Side-chain replacements in a nanobody against a DUF5666 domain-containing protein

The target is a DUF5666 domain-containing protein from Streptomyces sp. t39.

Target sequence: MAVVHLGHHQAPAVGTTIDRVHAGATVSATVTLRSIRPTHSGRAAGVVTALAGGKSTIVTFSADAYRRHARILTPGTRLIVRGQVTDIDRQRVLDVRAAVEVTV

Starting nanobody (the binder), numbered sequentially like the target: QVQLQESGGGLVQPGGSLRLSCAASGSTSSIYVMGWYRQAPGKQRELVAAIFSDGSTHYADSVKGRFTISRDNAKNTVYLQMNSLKPEDTAVYYCTAEDTSGGDRYWGQGTQVTVSS

Folding the sequences together gives this model.
Amino acid sequence: MAVVHLGHHQAPAVGTTIDRVHAGATVSATVTLRSIRPTHSGRAAGVVTALAGGKSTIVTFSADAYRRHARILTPGTRLIVRGQVTDIDRQRVLDVRAAVEVTV
Amino acid sequence: QVQLQESGGGLVQPGGSLRLSCAASGSTSSIYVMGWYRQAPGKQRELVAAIFSDGSTHYADSVKGRFTISRDNAKNTVYLQMNSLKPEDTAVYYCTAEDTSGGDRYWGQGTQVTVSS
Repeated sequence: MAVVHLGHHQAPAVGTTIDRVHAGATVSATVTLRSIRPTHSGRAAGVVTALAGGKSTIVTFSADAYRRHARILTPGTRLIVRGQVTDIDRQRVLDVRAAVEVTV
Repeated sequence: QVQLQESGGGLVQPGGSLRLSCAASGSTSSIYVMGWYRQAPGKQRELVAAIFSDGSTHYADSVKGRFTISRDNAKNTVYLQMNSLKPEDTAVYYCTAEDTSGGDRYWGQGTQVTVSS
């Protein structure tokens, strides 16, 4: 798997970067979805940017989370995401478990 | 299937307070997030506050420090305490819930909040 560089502002509402949040922590953030792609076994991965910082962060979705949120996972959409910070191949990512649209 | 019933809206002066309630009934065990959106005339519905099944909360920047979302799990009821109300808070407030099983989203009918001198 290719490793993608992570951006800032993964911490809940306080503006802390994902690199400064320990793995295992659960956080929420207001983001813009920049890309989303299916990966394998119904899972997906994408890129988000924080509204304030513009830095990119990798997000992952389990098959169930992707299916639940498919209708709102359109590039350009402003979201509140909640998930667990994890490391994949030494890359810090946000494994999203819940998402809601900022506007409807 | 989930039904949501809002209450607590009304007319209030700037600086005043209101408490909105949203009672959920039906098949509520799979709900993973409940929240409030609001819609002012001519605008899209916007998120005001959300409360997740683990108890964590999120607020729009425009309401942080003034509004508090909470949940009474025994009653399946979510509350929005709105303090220091401003005219720009005038809107219809909608309760919403989302479940895990099919991505279904449920909406209440809305309750009007008007902040005016």

All structures are predicted, and every binding outcome is computed from them rather than measured.

Round 1. The binder receives S to Y at position 56 (CDR2) and T to D at position 100 (CDR3). S56 hydrogen-bonds to target R82, and T100 rests against target R68. The pair is flagged for a large predicted affinity gain and becomes the incumbent, the design on which further replacements are made. Y56 lies against target S28 and R82, D100 still meets R68, and binder H58 loses its contacts with target S28, A29 and T30. A broad ring beside one arginine and an acid beside another could both help.

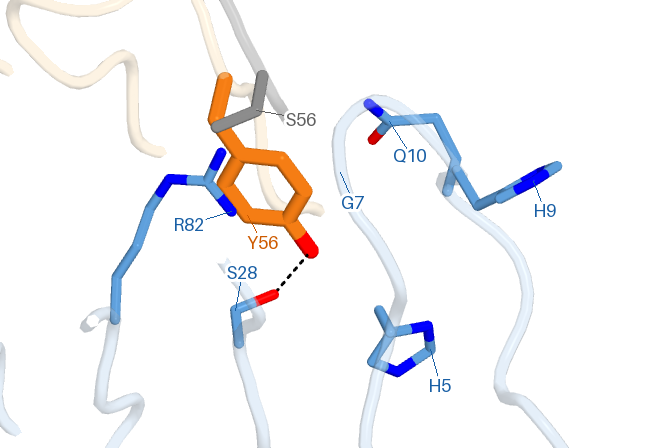
S to Y at position 56 near target S28 and R82, with the old side chain gray, the new one orange and target residues blue. These views use one predicted model apiece and draw its polar contacts as dashes; the description keeps to bonds found in a majority of the models.

Round 2. The replacements are D to W at position 54 (CDR2) and E to A at position 98 (CDR3). D54 forms a salt bridge with target R82, and E98 forms one with target R71. Owing to the pair, the complex is predicted to weaken greatly, and the incumbent stays. The variant cannot be placed reliably on the target. Removing the partners of two arginines is a plausible cause, although the bulk of tryptophan may also contribute.

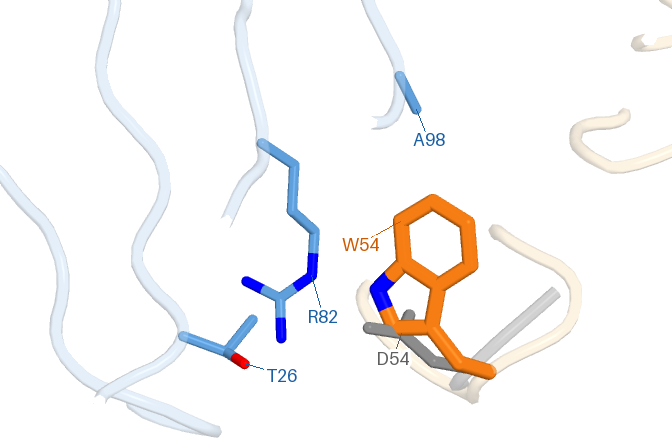
D to W at position 54, overlaid on the incumbent's pose, with target T26, R82 and A98.

Round 3. The replacement is D to Q at position 100, where the aspartate lies against target R68. Modeling suggests that the binder retains about the same affinity, so D100 is kept. Glutamine reaches R68 too, which implies that a negative charge is dispensable here.

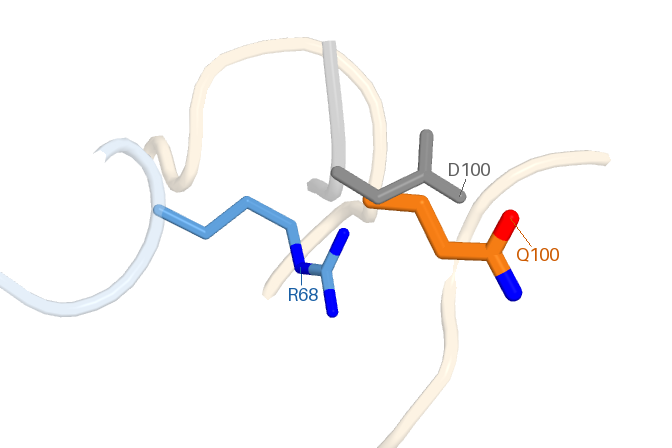
D to Q at position 100 beside target R68.

Round 4. The binder receives Y to F at position 32 (CDR1) and Y to F at position 56. Y32 contacts target R68, H69 and A98 and hydrogen-bonds to H69, while Y56 covers target S28 and R82. The pair is worth a look because it impairs predicted binding, and both tyrosines stay. F32 loses the hydrogen bond and the R68 contact, whereas F56 keeps its neighbors and adds target G7. This points toward the Y32 hydroxyl, without separating the two replacements.

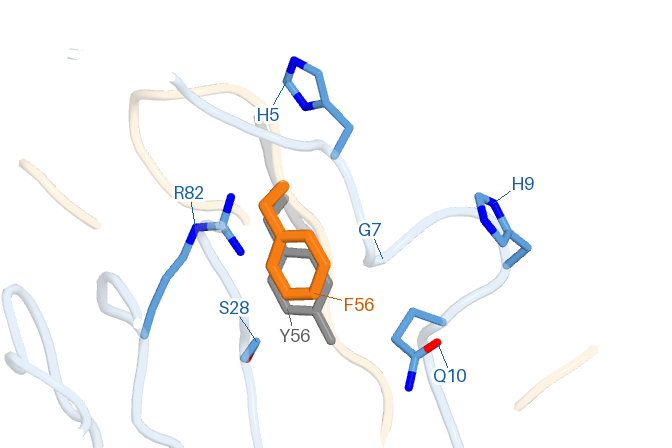
Y to F at position 56 with target G7, S28 and R82.

Round 5. The replacements are H to Y at position 58 (CDR2) and R to Q at position 105 (CDR3). H58 touches target I80, and R105 forms a salt bridge with target E101 while lying against the like-charged target R71. The pair is flagged for a predicted affinity loss and is dropped. Y58 still meets I80, but Q105 only grazes E101. The lost salt bridge may outweigh any relief from repulsion, or the larger ring may fit poorly.

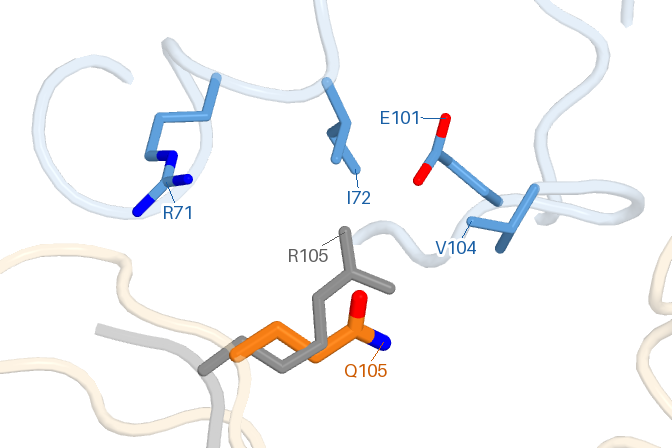
R to Q at position 105 with target R71 and E101.

Round 6. The binder receives Y to S at position 56 and H to Y at position 58, whose current residues contact target S28 and R82, and target I80, respectively. Owing to the pair, the modeled complex weakens, and the incumbent stands. S56 recovers its hydrogen bond to R82 but lacks the ring's packing, and Y58 gains no partner beyond I80. A tyrosine at 58 apparently cannot stand in for one at 56.

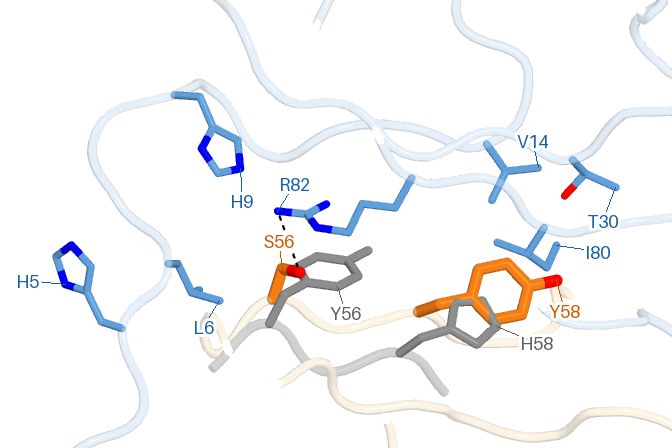
Y to S at position 56 and H to Y at position 58, with target T30, I80 and R82.

Round 7. The replacement is Y to Q at position 56, where the ring spans target S28 and R82. Modeling suggests that the binder loses much of its affinity, so Y56 remains. Glutamine touches R82 but not S28. This single change isolates position 56 as important, probably because a flexible chain covers the surface less well than a flat ring.

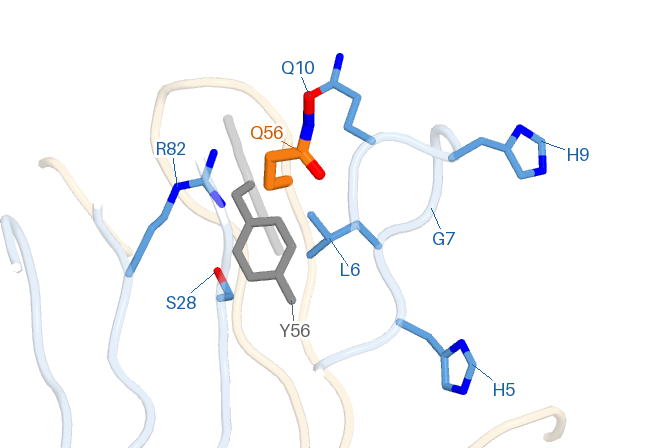
Y to Q at position 56 with target S28 and R82.

Round 8. The replacements are D to E at position 54 and H to W at position 58. D54 nestles against target R82 in a salt bridge, and H58 meets target I80. The pair deserves a look because it severely impairs predicted binding, and neither is adopted. E54 keeps the bridge but not the packing, while W58 touches I80 and hydrogen-bonds to target T30. These contacts hardly explain so large a loss, though either bigger side chain might cause crowding.

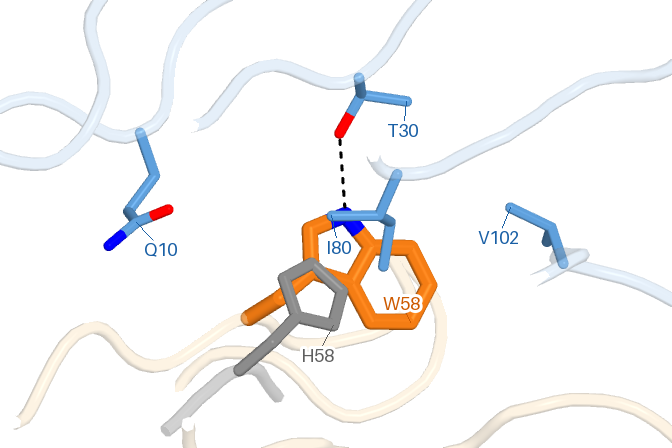
H to W at position 58 with target T30 and I80.

Round 9. The binder receives T to Y at position 57 (CDR2) and R to K at position 105. T57 hydrogen-bonds to target Q10, and R105 contacts target R71 and bridges to target E101. The pair is flagged as probably neutral for predicted affinity, and the incumbent is retained. Y57 merely brushes target H8, H9 and Q10, and K105 makes only faint contact with target R71, E101 and V104. A positive charge near E101 may suffice without a steady salt bridge.

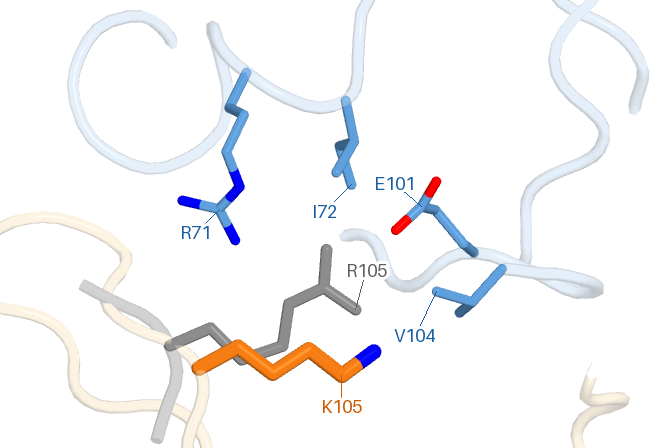
R to K at position 105 with target R71, E101 and V104.

Round 10. The replacement is Y to D at position 56, whose tyrosine rests on target S28 and R82. Owing to this change, the complex is expected to weaken sharply, and it is not carried forward. D56 forms a salt bridge with R82 but leaves S28. Since binder D54 already pairs with that arginine, a second acid likely offers too little to compensate for the ring.

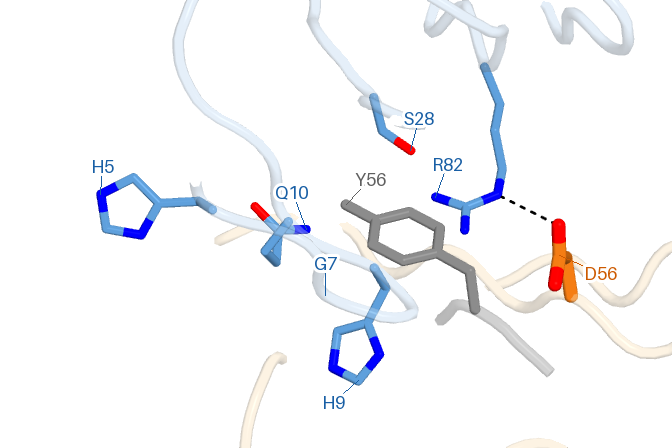
Y to D at position 56 with target S28 and R82.

Round 11. The replacement is Y to N at position 56, again in place of the ring against target S28 and R82. Modeling suggests a large loss of affinity, and the incumbent holds. N56 touches only R82, although binder H58 regains a hydrogen bond to S28. The neutral amide fares like the acid, suggesting that lost surface matters more than charge.

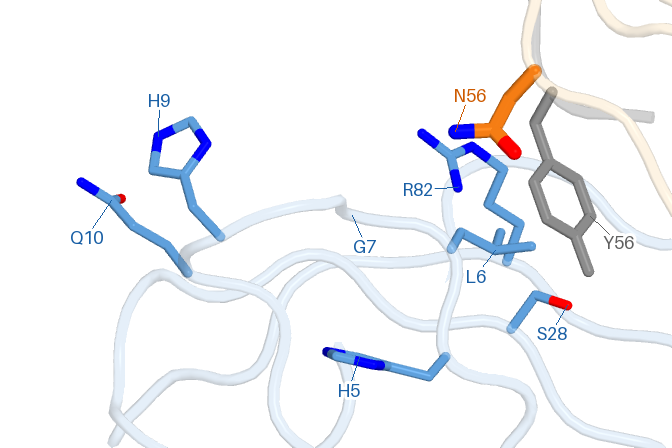
N replacing Y at position 56, with target S28 and R82.

Round 12. The replacement is F to R at position 52 (CDR2), where the phenylalanine sits against target A98. It merits a look because it greatly impairs predicted binding, so F52 stays. No dependable arrangement of the complex emerges. Arginine presumably suits this spot poorly, bringing a positive charge onto a nonpolar contact close to target R82.

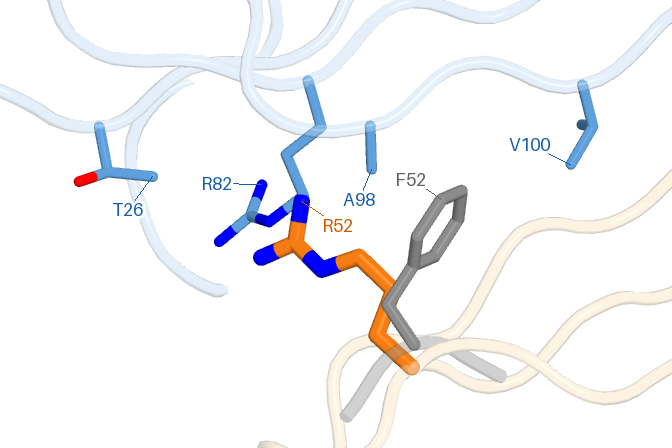
F to R at position 52, overlaid on the incumbent's pose, with target R82, A98 and V100.

Round 13. The binder receives Y to V at position 56 and G to S at position 102 (CDR3). Y56 contacts target S28 and R82, while G102 skims target R67. The pair is flagged for a large predicted affinity loss and is set aside. V56 reaches only R82, and S102 has no lasting partner. Hydrophobicity alone seems insufficient at 56, though the loss of glycine's flexibility could share the blame.

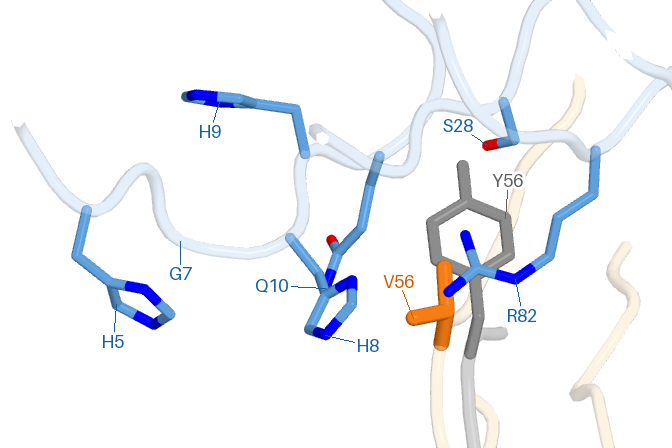
Y to V at position 56 with target S28 and R82.

Round 14. The replacements are F to W at position 52 and Y to S at position 59 (CDR2). F52 meets target A98, and Y59 lightly touches target Q10. With both in place, the modeled complex stays about as strong as before, and the incumbent continues. W52 contacts target A98 and V100, while S59 makes no consistent contact. Position 52 appears to accept a larger aromatic ring, and 59 seems peripheral.

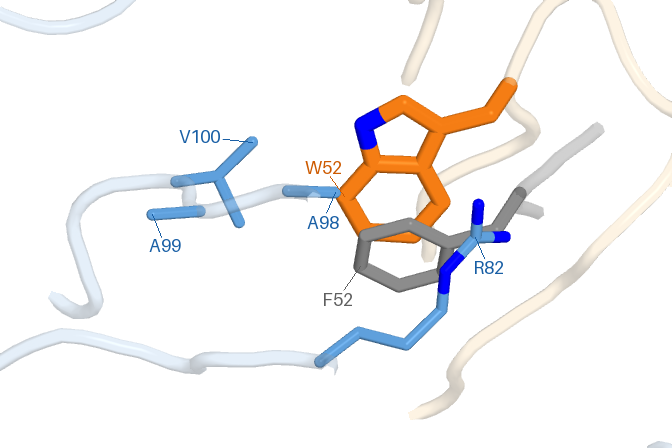
F to W at position 52 with target A98 and V100.

Round 15. The replacement is G to V at position 103 (CDR3), where the glycine backbone hydrogen-bonds to target R71. Modeling suggests that the binder gains affinity, and the variant becomes the incumbent. V103 has no persistent contact with the target, so contacts do not explain the gain. The branched side chain might restrict the loop to a favorable shape.

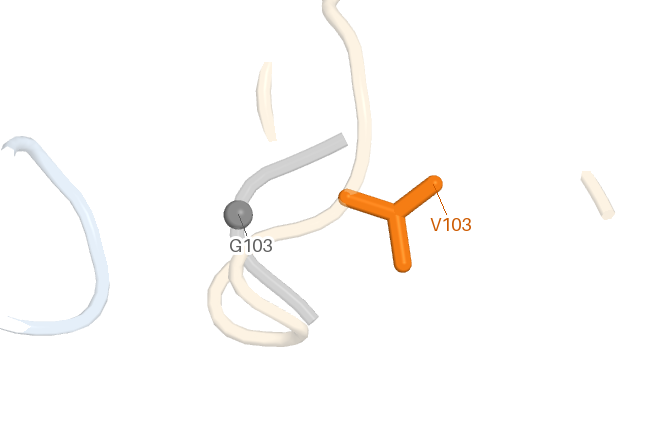
G to V at position 103, with the earlier binder overlaid on the new pose and no target residue near enough to draw.

Round 16. The binder receives D to Q at position 100 and R to Y at position 105. D100 touches target R68 and makes a backbone hydrogen bond with target R67, while R105 bridges to target E101. The pair is worth a look because it impairs predicted binding, and it is discarded. Q100 keeps only R68, and Y105 just grazes target I72, V100 and E101. Because Q100 alone is neutral in round 3, the lost charge at 105 is the likelier cause, though the incumbent has since changed.

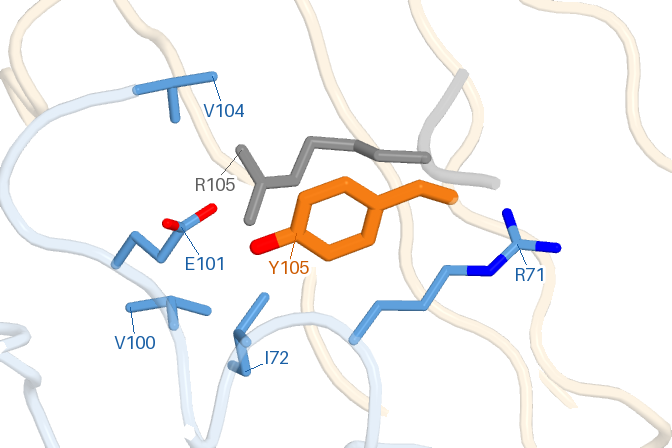
R to Y at position 105 with target I72, V100 and E101.

Round 17. The replacements are H to N at position 58 and S to N at position 101 (CDR3). H58 contacts target I80, and S101 brushes target R67. The pair is flagged for a predicted affinity gain and becomes the incumbent. N58 meets target I80 and V100, while N101 remains marginal. Binder Y56 now reaches target L6, and binder G102 forms a backbone-to-backbone hydrogen bond with target R71, although binder Y32, V33 and F52 give up some packing. A smaller residue at 58 may let the surfaces settle together, but neither replacement is isolated.

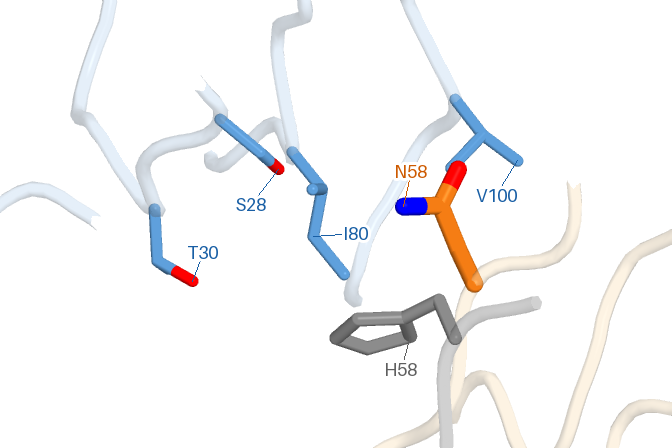
H to N at position 58 with target I80 and V100.

Round 18. The replacement is Y to Q at position 32, where the tyrosine lies against target R68 and H69 and hydrogen-bonds to H69. Owing to this change, the complex is predicted to weaken greatly, and Y32 is kept. Q32 scarcely reaches R68, the binder shifts, and binder D100 and G102 lose their contacts with target R68 and R71, respectively. Read with round 4, this suggests that ring and hydroxyl together anchor the binder on this helix.

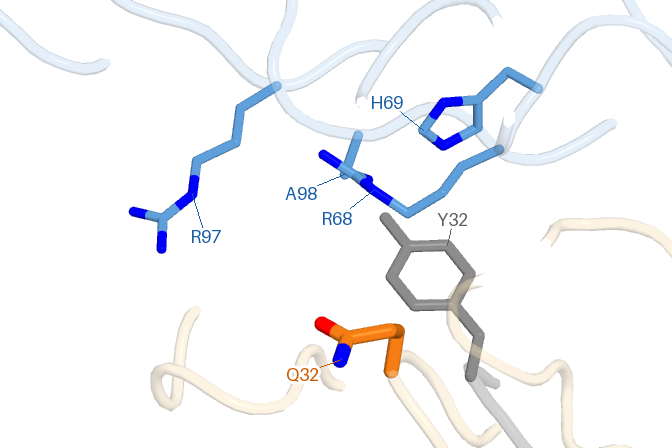
Y to Q at position 32 with target R68 and H69.

The best design is that of round 17, carrying Y56, N58, D100, N101 and V103. Its interface is modeled with confidence, and its predicted binding is far better than that of the start.

Final sequence: QVQLQESGGGLVQPGGSLRLSCAASGSTSSIYVMGWYRQAPGKQRELVAAIFSDGYTNYADSVKGRFTISRDNAKNTVYLQMNSLKPEDTAVYYCTAEDDNGVDRYWGQGTQVTVSS

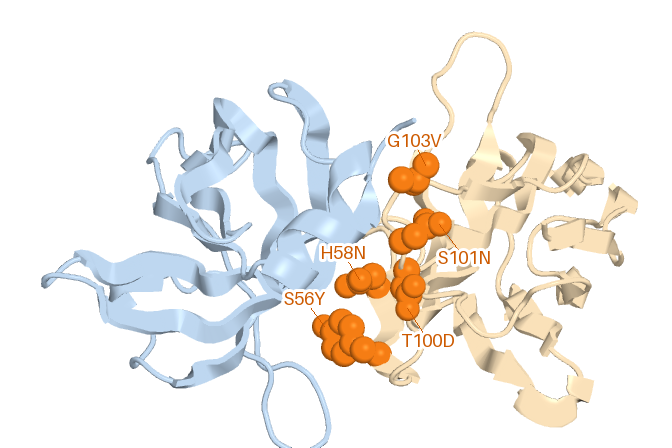
The final complex, with the target pale blue, the binder pale orange and side chains that differ from the start as orange spheres.

The predictions favor aromatic anchors on the binder: tyrosine at 32 against target R68 and H69, tyrosine at 56 against target R82, and phenylalanine or tryptophan at 52 over target A98. They also favor keeping binder D54 and E98 opposite target R82 and R71, and a positive residue at 105 near target E101, although these are tested only in pairs. Valine is preferred to glycine at 103, a compact amide appears to suit 58, and 100 accepts aspartate or glutamine. Binder framework residues Y37, R45, L47 and W107, never varied, hold the target's tail from V100 to V104. The changes to avoid, on these predictions, are nonaromatic residues at 32 or 56, arginine at 52 and, less certainly, large rings at 58.